Swapping side chains on a minibinder for a histidine triad domain protein

The binder covers a surface of this histidine triad domain protein made mostly of loops, with a short helix and a bit of strand. Nonpolar side chains lie there among acidic and basic ones.

Target: MEKLVEDCLFCKIIRGEVPSYTVFENDDVKAFLDLSQVNPGHTLMVPKKHIVNLFDYTKEDAQQYLQYIPEIANAIKKAFPNVTAMNITTNNGKAANQVVMHSHIHFIPRFEGDGLKLMTRNNADKYDEAKYNEIAEKIKEQF

Starting binder, 80 residues in two helices: GRKEEFQARLDEFMTDMRSNGLMAIRALRQLARKAASPSASGKGRRRLLRKYRKLKKFFKKFFKDAIKSFPEVNRPYLDQ

Folding the sequences together gives this model.
Amino acid sequence: MEKLVEDCLFCKIIRGEVPSYTVFENDDVKAFLDLSQVNPGHTLMVPKKHIVNLFDYTKEDAQQYLQYIPEIANAIKKAFPNVTAMNITTNNGKAANQVVMHSHIHFIPRFEGDGLKLMTRNNADKYDEAKYNEIAEKIKEQF
Amino acid sequence: GRKEEFQARLDEFMTDMRSNGLMAIRALRQLARKAASPSASGKGRRRLLRKYRKLKKFFKKFFKDAIKSFPEVNRPYLDQ
């Protein structure tokens, strides 16, 4: 049974208690504009079930709710002729800057020369083959 | 922590907070406009004002919790 909660901003958006600029909606998901518009067309997709983040999805949840990501991404790309790429991201946990504790997928349109900088770092000089293999085995063991 | 990493995390956080702030303003403004409408009944107006106060309380707590949480999560990046 799908369930929404009272004390969640995105559940309030789904219930219509907080207005949104909706771009796609069905029984499973709602997609609406992120008001920051880091690039034009910046969109969020949320499941119509209160799932905190990706760590809480079952396989069935992923099949039901995440299937729409390609369709929404393609619709956004078609709407803006200069868009040639897209970052599709999700923040899972406070350490990853998740603020609203309801799973959401960002669609951030990209175009040549857009000036948007996503900070990363490169620690490859701290790793050799043995360290890479050790890390890979630790992760493999969790399946 | 590094200054560049902290700045990037702060920028992302602030972008999200501004987006959430705009949502709050628009939601509360919509309720206030409906409650001030000449066609709103006395009982209808009171219901809208209760929804307004409840939503305002929700947003106050939401922003308070988010602002409080950011320094706690980012302590390794802070010069303290």
């Amino acid at each position: 049974m799908e369930k929404l909660v009272e004390d969640c901003l995105f559940c309030k958006i789904i219930r219509g208690e907080v207005p949104s600029y909706t771009v796609f909606e069905n029984d499973d998901v709602k997609a609406f504009l992120d008001l920051s518009q880091v690039n034009p067309g910046h969109t969020l997709m949320v499941p119509k079930k209160h799932i905190v983040n990706l760590f809480d999805y079952t396989k069935e949840d992923a099949q039901q709710y995440l299937q729409y990501i390609p369709e929404i991404a393609n619709a956004i790309k078609k709407a803006f002729p200069n868009v040639t790429a897209m970052n599709i991201t999700t923040n899972n946990g406070k350490a990853a800057n998740q603020v609203v504790m309801h799973s959401h997928i960002h669609f951030i349109p990209r175009f040549e020369g857009d000036g948007l900088k996503l900070m990363t770092r490169n620690n490859a000089d701290k790793y050799d083959e043995a360290k890479y293999n050790e890390i890979a085995e630790k992760i493999k063991e969790q399946f | 922590g590094r200054k560049e990493e902290f700045q990037a995390r702060l920028d992302e956080f602030m972008t999200d907070m501004r987006s959430n702030g705009l949502m709050a303003i628009r939601a509360l403004r919509q309720l206030a406009r409906k409650a001030a409408s000449p066609s709103a009944s006395g009982k209808g107006r009171r219901r809208l004002l209760r929804k307004y106060r409840k939503l305002k309380k929700f947003f106050k707590k939401f922003f308070k919790d988010a602002i409080k949480s950011f320094p706690e999560v980012n302590r390794p990046y802070l010069d303290q």

Every structure and binding effect here is computed, not measured. Swaps always refer to the binder, and each variant is built on the working design, the best so far.

The first variant combines S19H, F58Q and F59I. Binder Ser19 hydrogen-bonds to target Asp34 and the Leu35 backbone, Phe58 rests on target Asp7, Cys8, Leu9 and Lys12, and Phe59 meets target Leu9 and Val18. Following these swaps, the target is predicted to be bound far worse. No reliable pose emerges, so the cause cannot be located.

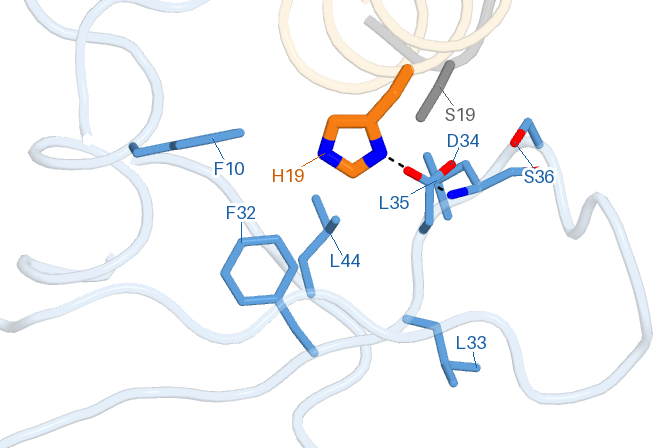
S19H near target Asp34, Leu35 and Ser36, with the old side chain gray, the new one orange and target residues blue. Dashes in these pictures mark polar contacts in a single prediction; some don't hold up in repeat predictions, and the text doesn't count them.

Next come E5S, F58K and A66W. Besides Phe58, these replace Glu5, salt-bridged to target Arg121, and Ala66, which grazes target Val99. The binder ends up binding far worse in the prediction, again without a trustworthy pose. Both variants so far remove Phe58, making it a suspect.

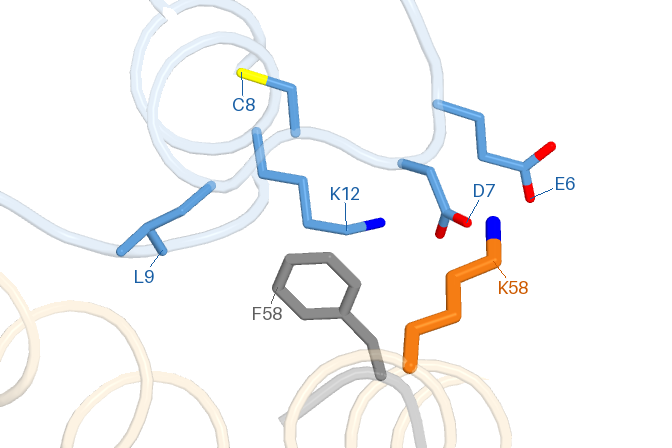
F58K, laid onto the earlier design's pose, near target Asp7, Cys8, Leu9 and Lys12.

F58H alone changes the ring lying across target Asp7, Cys8, Leu9 and Lys12. In this model, it appears to leave the binder far worse at binding. Histidine keeps Asp7 and Lys12 but loses Cys8 and Leu9, and binder Met23 also loses that leucine. A smaller, more polar ring probably covers this greasy spot poorly.

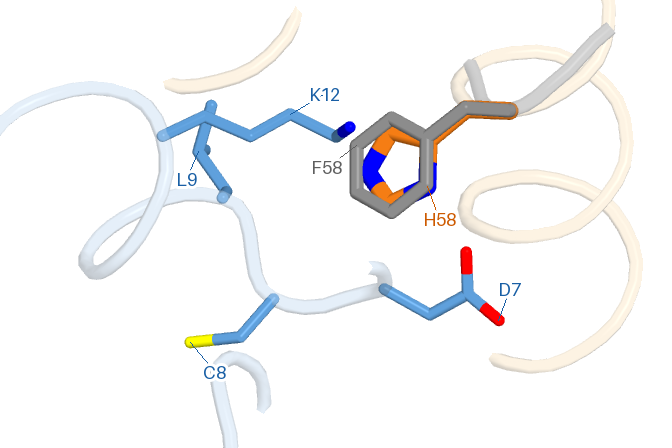
F58H with target Asp7, Cys8, Leu9 and Lys12.

E12S, N20Y and S69D arrive together. Binder Glu12 hydrogen-bonds to target Asn91 and Asn97, Asn20 skims target Leu9, Val99 and Val100, and Ser69 brushes target Lys94. Carrying these swaps, the binder is expected to attach more firmly, and this becomes the working design. Ser12 gives up the hydrogen bonds, Tyr20 settles against target Leu9, Phe10, Val99 and Val100, and Asp69 forms a salt bridge with Lys94. Filling a nonpolar patch with a ring plausibly helps, though no swap is isolated.

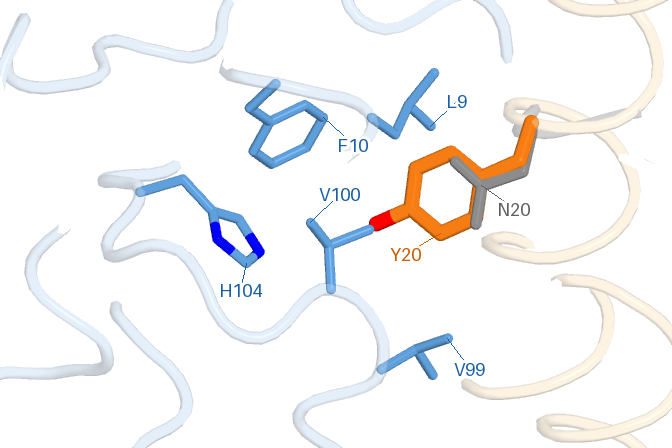
N20Y with target Leu9, Phe10, Val99, Val100 and His104.

F13Y, D16A and D69Q replace a ring on target Val99, an acid close to the like-charged target Asp34, and the partner of target Lys94. The model says the interface holds about level. Tyr13 adds target Asn97, Ala16 has no lasting contact, and Gln69 leans on Lys94 while hydrogen-bonding to the target's Gln98 backbone. The salt bridge seems dispensable, unless relieved repulsion offsets its loss.

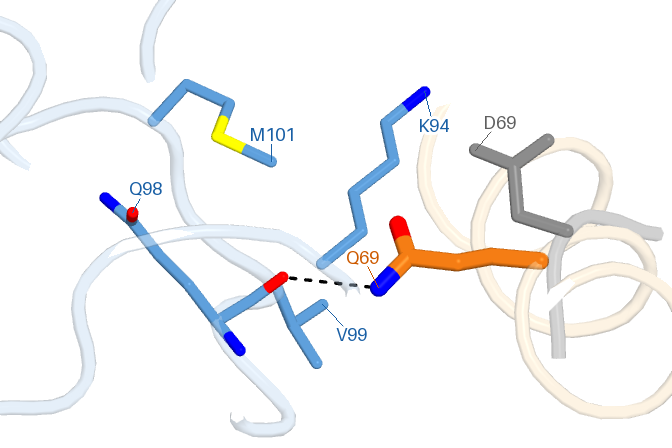
D69Q with target Lys94, Gln98, Val99 and Met101.

R9K changes an arginine that hydrogen-bonds to the backbone of target Ala95 and, through its own backbone, to target Asn97. Afterward, the target is predicted to be bound about as well as by the working design. Lysine keeps these bonds, so either long, basic side chain apparently serves.

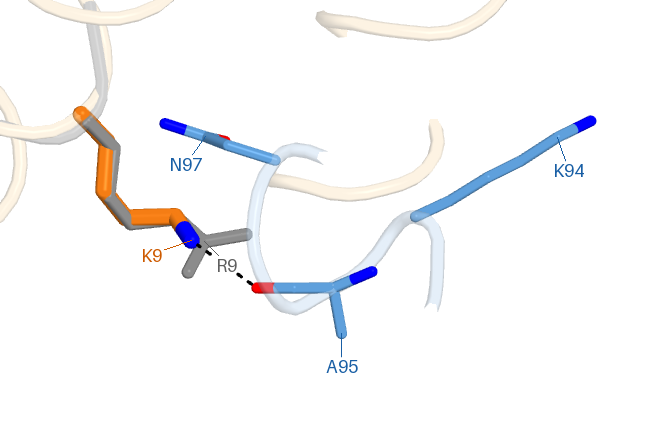
R9K with target Lys94, Ala95 and Asn97.

In Y20F, R26H and L55Q, Tyr20 starts on the nonpolar patch, Arg26 on target Pro19 and Tyr21, and Leu55 on target Lys12 and Val18. Computed binding ends up far worse. Phe20 retains the patch, but His26 loses Pro19 and a hydrogen bond to Tyr21, while Gln55 trades its packing for a hydrogen bond to the target's Glu17 backbone. Those two look the likelier causes.

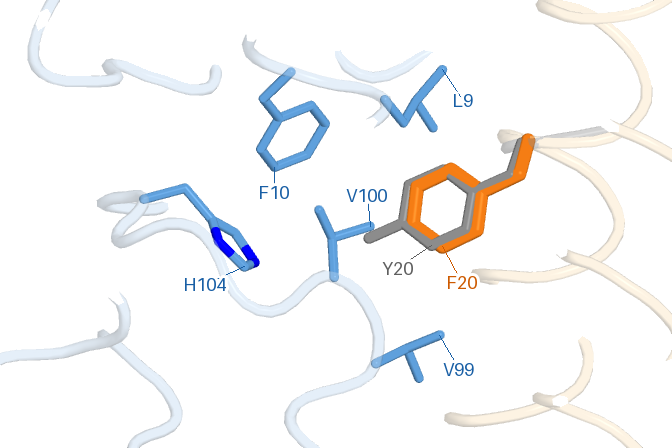
Y20F with target Leu9, Phe10, Val99, Val100 and His104.

E5W, S19D and L55V alter the partners of target Arg121, of Asp34 and Leu35, and of Lys12 and Val18, respectively. In this model, they leave the binder far worse at binding. Trp5 lies against target Met119 and Arg121, Val55 makes no steady contact, and Asp19 puts a negative charge beside Asp34 where serine had a hydrogen bond. Repulsion and lost packing may both contribute.

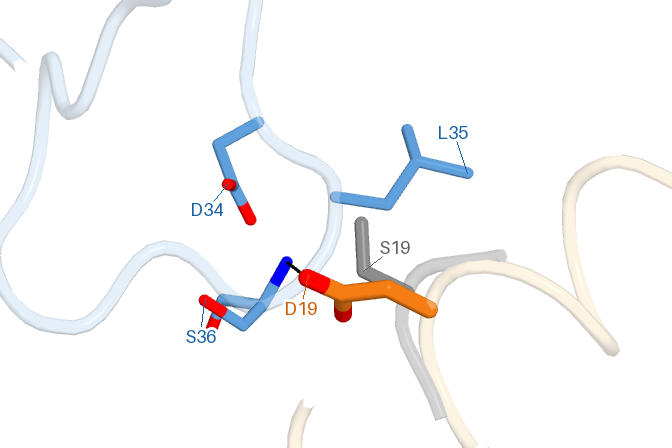
S19D with target Asp34, Leu35 and Ser36.

S12N replaces a serine that only brushes target Asn97. Carrying it, the binder is expected to attach about as firmly. Asparagine touches just as lightly, suggesting that little rests on this position.

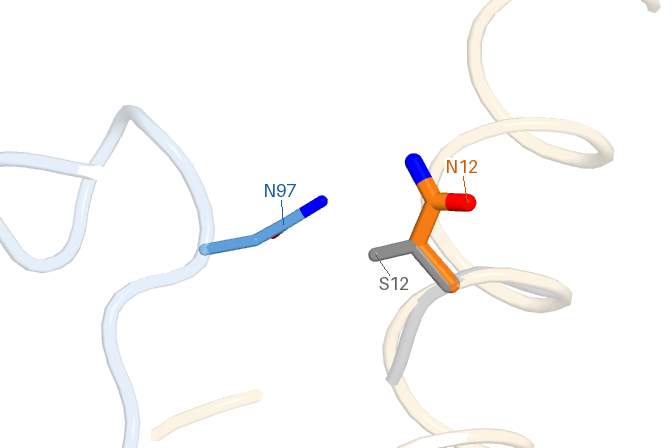
S12N with target Asn97.

L55I reshapes the side chain against target Lys12 and Val18. The model says interface strength stays about the same. Isoleucine only skims those residues and target Glu17, so close packing here seems optional, at least with a similar nonpolar residue.

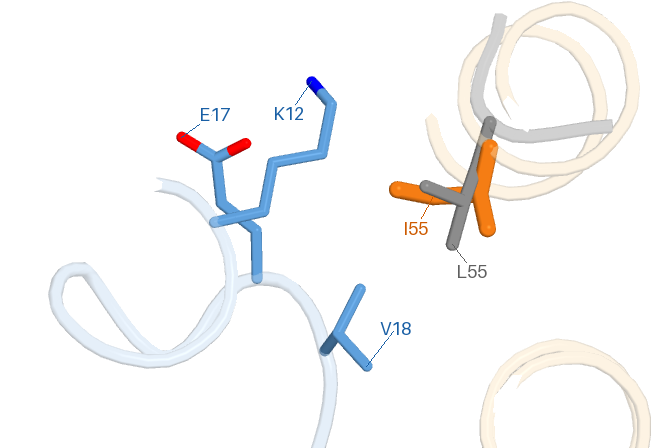
L55I with target Lys12, Glu17 and Val18.

E4R, L55Y and F58L change a glutamate grazing target Met119 and the two residues that share target Lys12. Following them, the target is predicted to be bound worse. Arg4 still grazes Met119, Tyr55 keeps only Lys12, Leu58 keeps only target Asp7, and binder Phe59 loses target Val18. Thinner cover around the target's short helix probably outweighs a new hydrogen bond from binder Tyr20 to target His104.

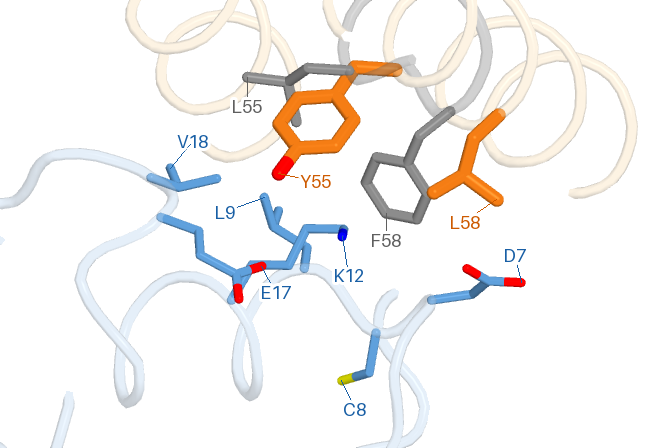
F58L and L55Y with target Asp7, Cys8, Leu9, Lys12, Glu17 and Val18.

E5I replaces the glutamate paired with target Arg121. The binder ends up with about the same computed binding. Isoleucine hardly reaches the arginine, so the salt bridge likely adds little, as is common where water competes for the charges.

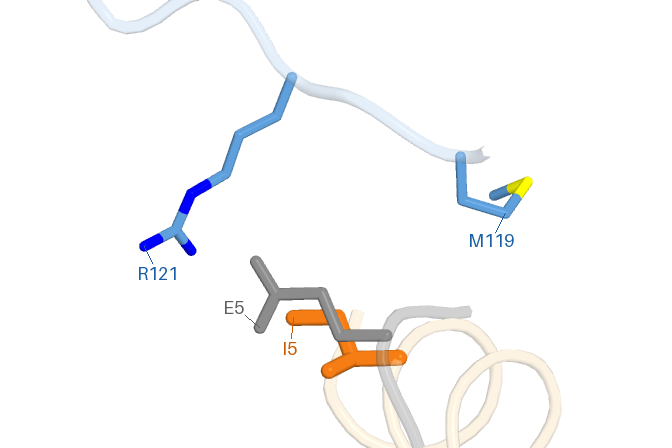
E5I with target Met119 and Arg121.

M17I, A27F and V73D change residues resting on target Val99, on Val18 and Pro19, and on Lys94, respectively. In this model, the binder appears far worse at binding. Ile17 nearly leaves Val99, Asp73 fails to engage Lys94, and Phe27 adds target Glu17 while binder Arg26 and Phe59 lose Pro19 and Val18. The large ring may crowd its neighbors, but the blame cannot be divided.

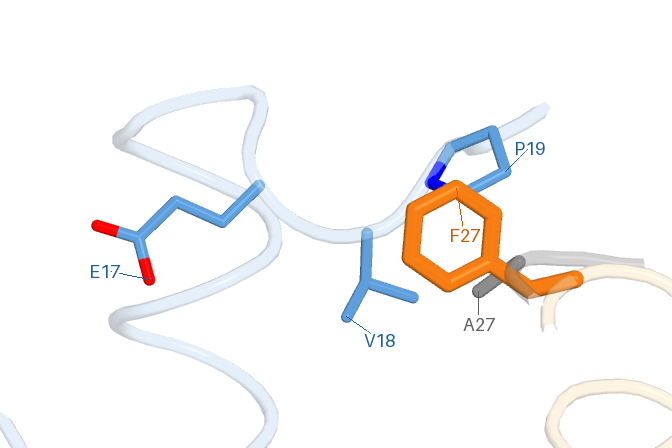
A27F with target Glu17, Val18 and Pro19.

E5Q takes the charge off the partner of target Arg121. With it, the binder is expected to attach about as firmly. Glutamine lies against the arginine without a salt bridge, again implying that the charge is optional.

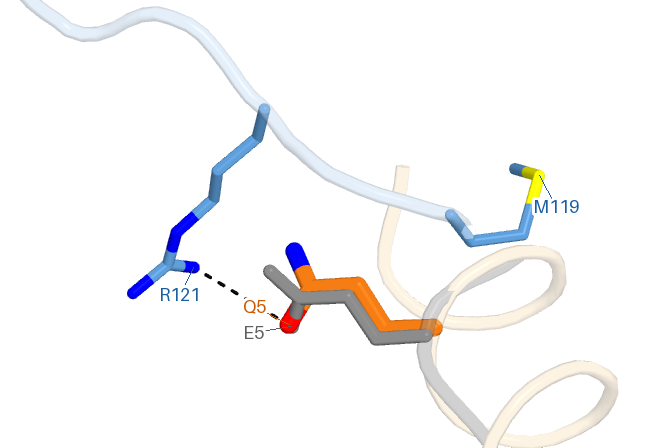
E5Q with target Met119 and Arg121.

S12Q, K60A and V73N replace a serine brushing target Asn97, a lysine with no steady contact, and a valine on target Lys94. The model says the interface is about as strong. Gln12 hydrogen-bonds to Asn97, Asn73 keeps Lys94, and Ala60 stays clear. Binder Arg26 loses its hydrogen bond to target Tyr21, so small effects may cancel.

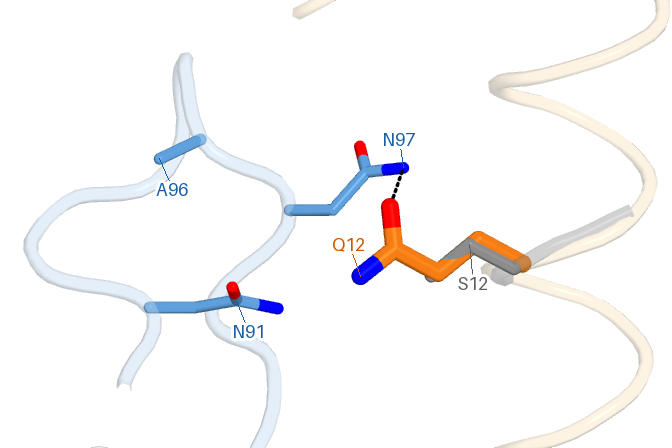
S12Q with target Asn91, Ala96 and Asn97.

P71K changes a second-helix proline with no lasting target contact. Following it, the target is predicted to be bound better, and this becomes the working design. Lysine makes no steady contact either, so contacts do not explain the gain. Removing a proline may steady the helix near binder Asp69 and Val73.

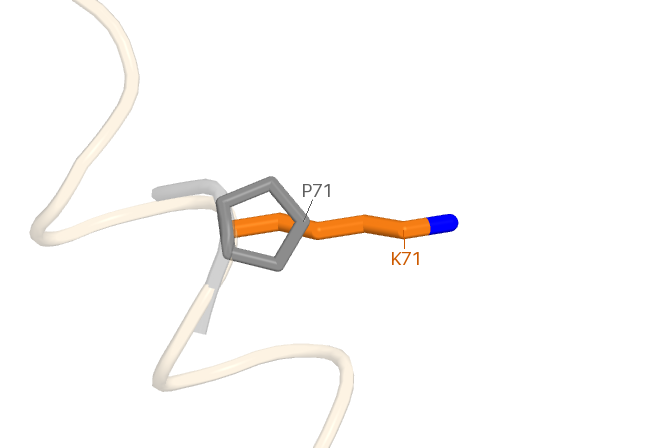
P71K, with no target residue close enough to draw.

Y20N, L22Y and L55V replace the ring on the nonpolar patch and the leucines on target Leu35 and Lys12. The binder ends up binding far worse in the prediction. Asn20 loses target Phe10 and only skims the rest of the patch, Tyr22 grazes Leu35, and Val55 just reaches target Glu17. Looser packing at all three sites is the likely reason.

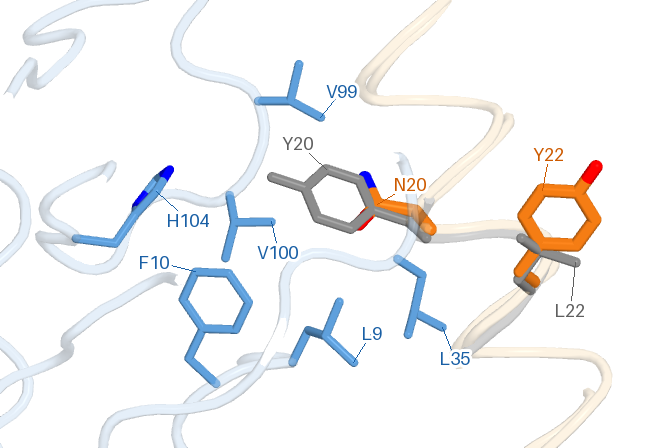
Y20N and L22Y with target Leu9, Phe10, Leu35, Val99, Val100 and His104.

S12Q, K43R and P76Q change the serine beside target Asn97 and two residues without steady contacts. In this model, they leave binding about the same. Gln12 again hydrogen-bonds to Asn97 with no evident benefit, while Arg43 and Gln76 stay off the target. Removing a proline apparently does not always help.

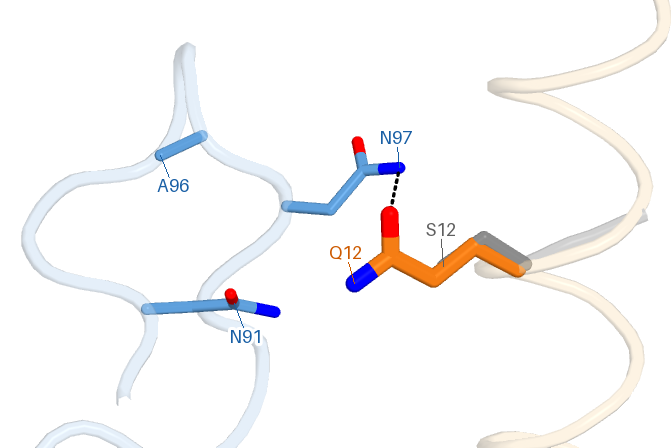
S12Q with target Asn91, Ala96 and Asn97.

The best design carries E12S, N20Y, S69D and P71K. It is predicted to bind far better than the start, with a confidently modelled interface.

Final binder: GRKEEFQARLDSFMTDMRSYGLMAIRALRQLARKAASPSASGKGRRRLLRKYRKLKKFFKKFFKDAIKDFKEVNRPYLDQ

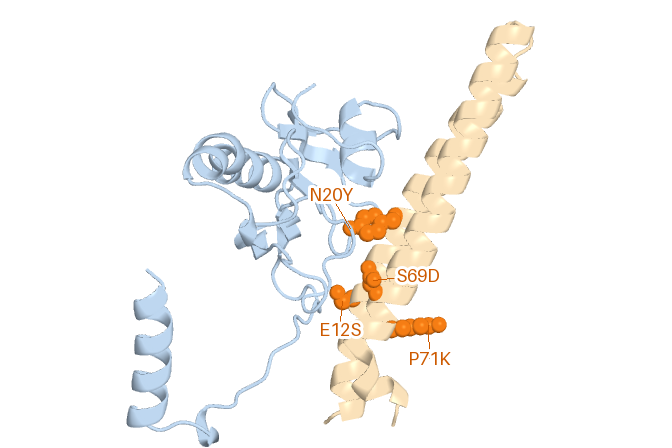
The final complex, target pale blue and binder pale orange, with side chains that differ from the start as orange spheres.

The predictions favor nonpolar cover around target Leu9. Binder Phe58 has the clearest support, since histidine alone costs much predicted binding and every variant replacing it falls behind. They also favor, on evidence from combined swaps, an aromatic ring at binder position 20 against target Leu9, Phe10, Val99 and Val100. Around these, the best design keeps Phe59 and a small Ala27 by target Val18, Leu22 on target Leu35, Arg26 on target Pro19 and Tyr21, and Ser19 hydrogen-bonded to target Asp34. Binder position 55 takes leucine or isoleucine, and position 71 does better with lysine than proline.

The polar contacts at binder positions 5, 12 and 69 look negotiable, and position 9 accepts either arginine or lysine. The predictions argue against smaller or polar residues at binder position 58 and, less certainly, against an acid at 19, bulk at 27, or valine or glutamine at 55.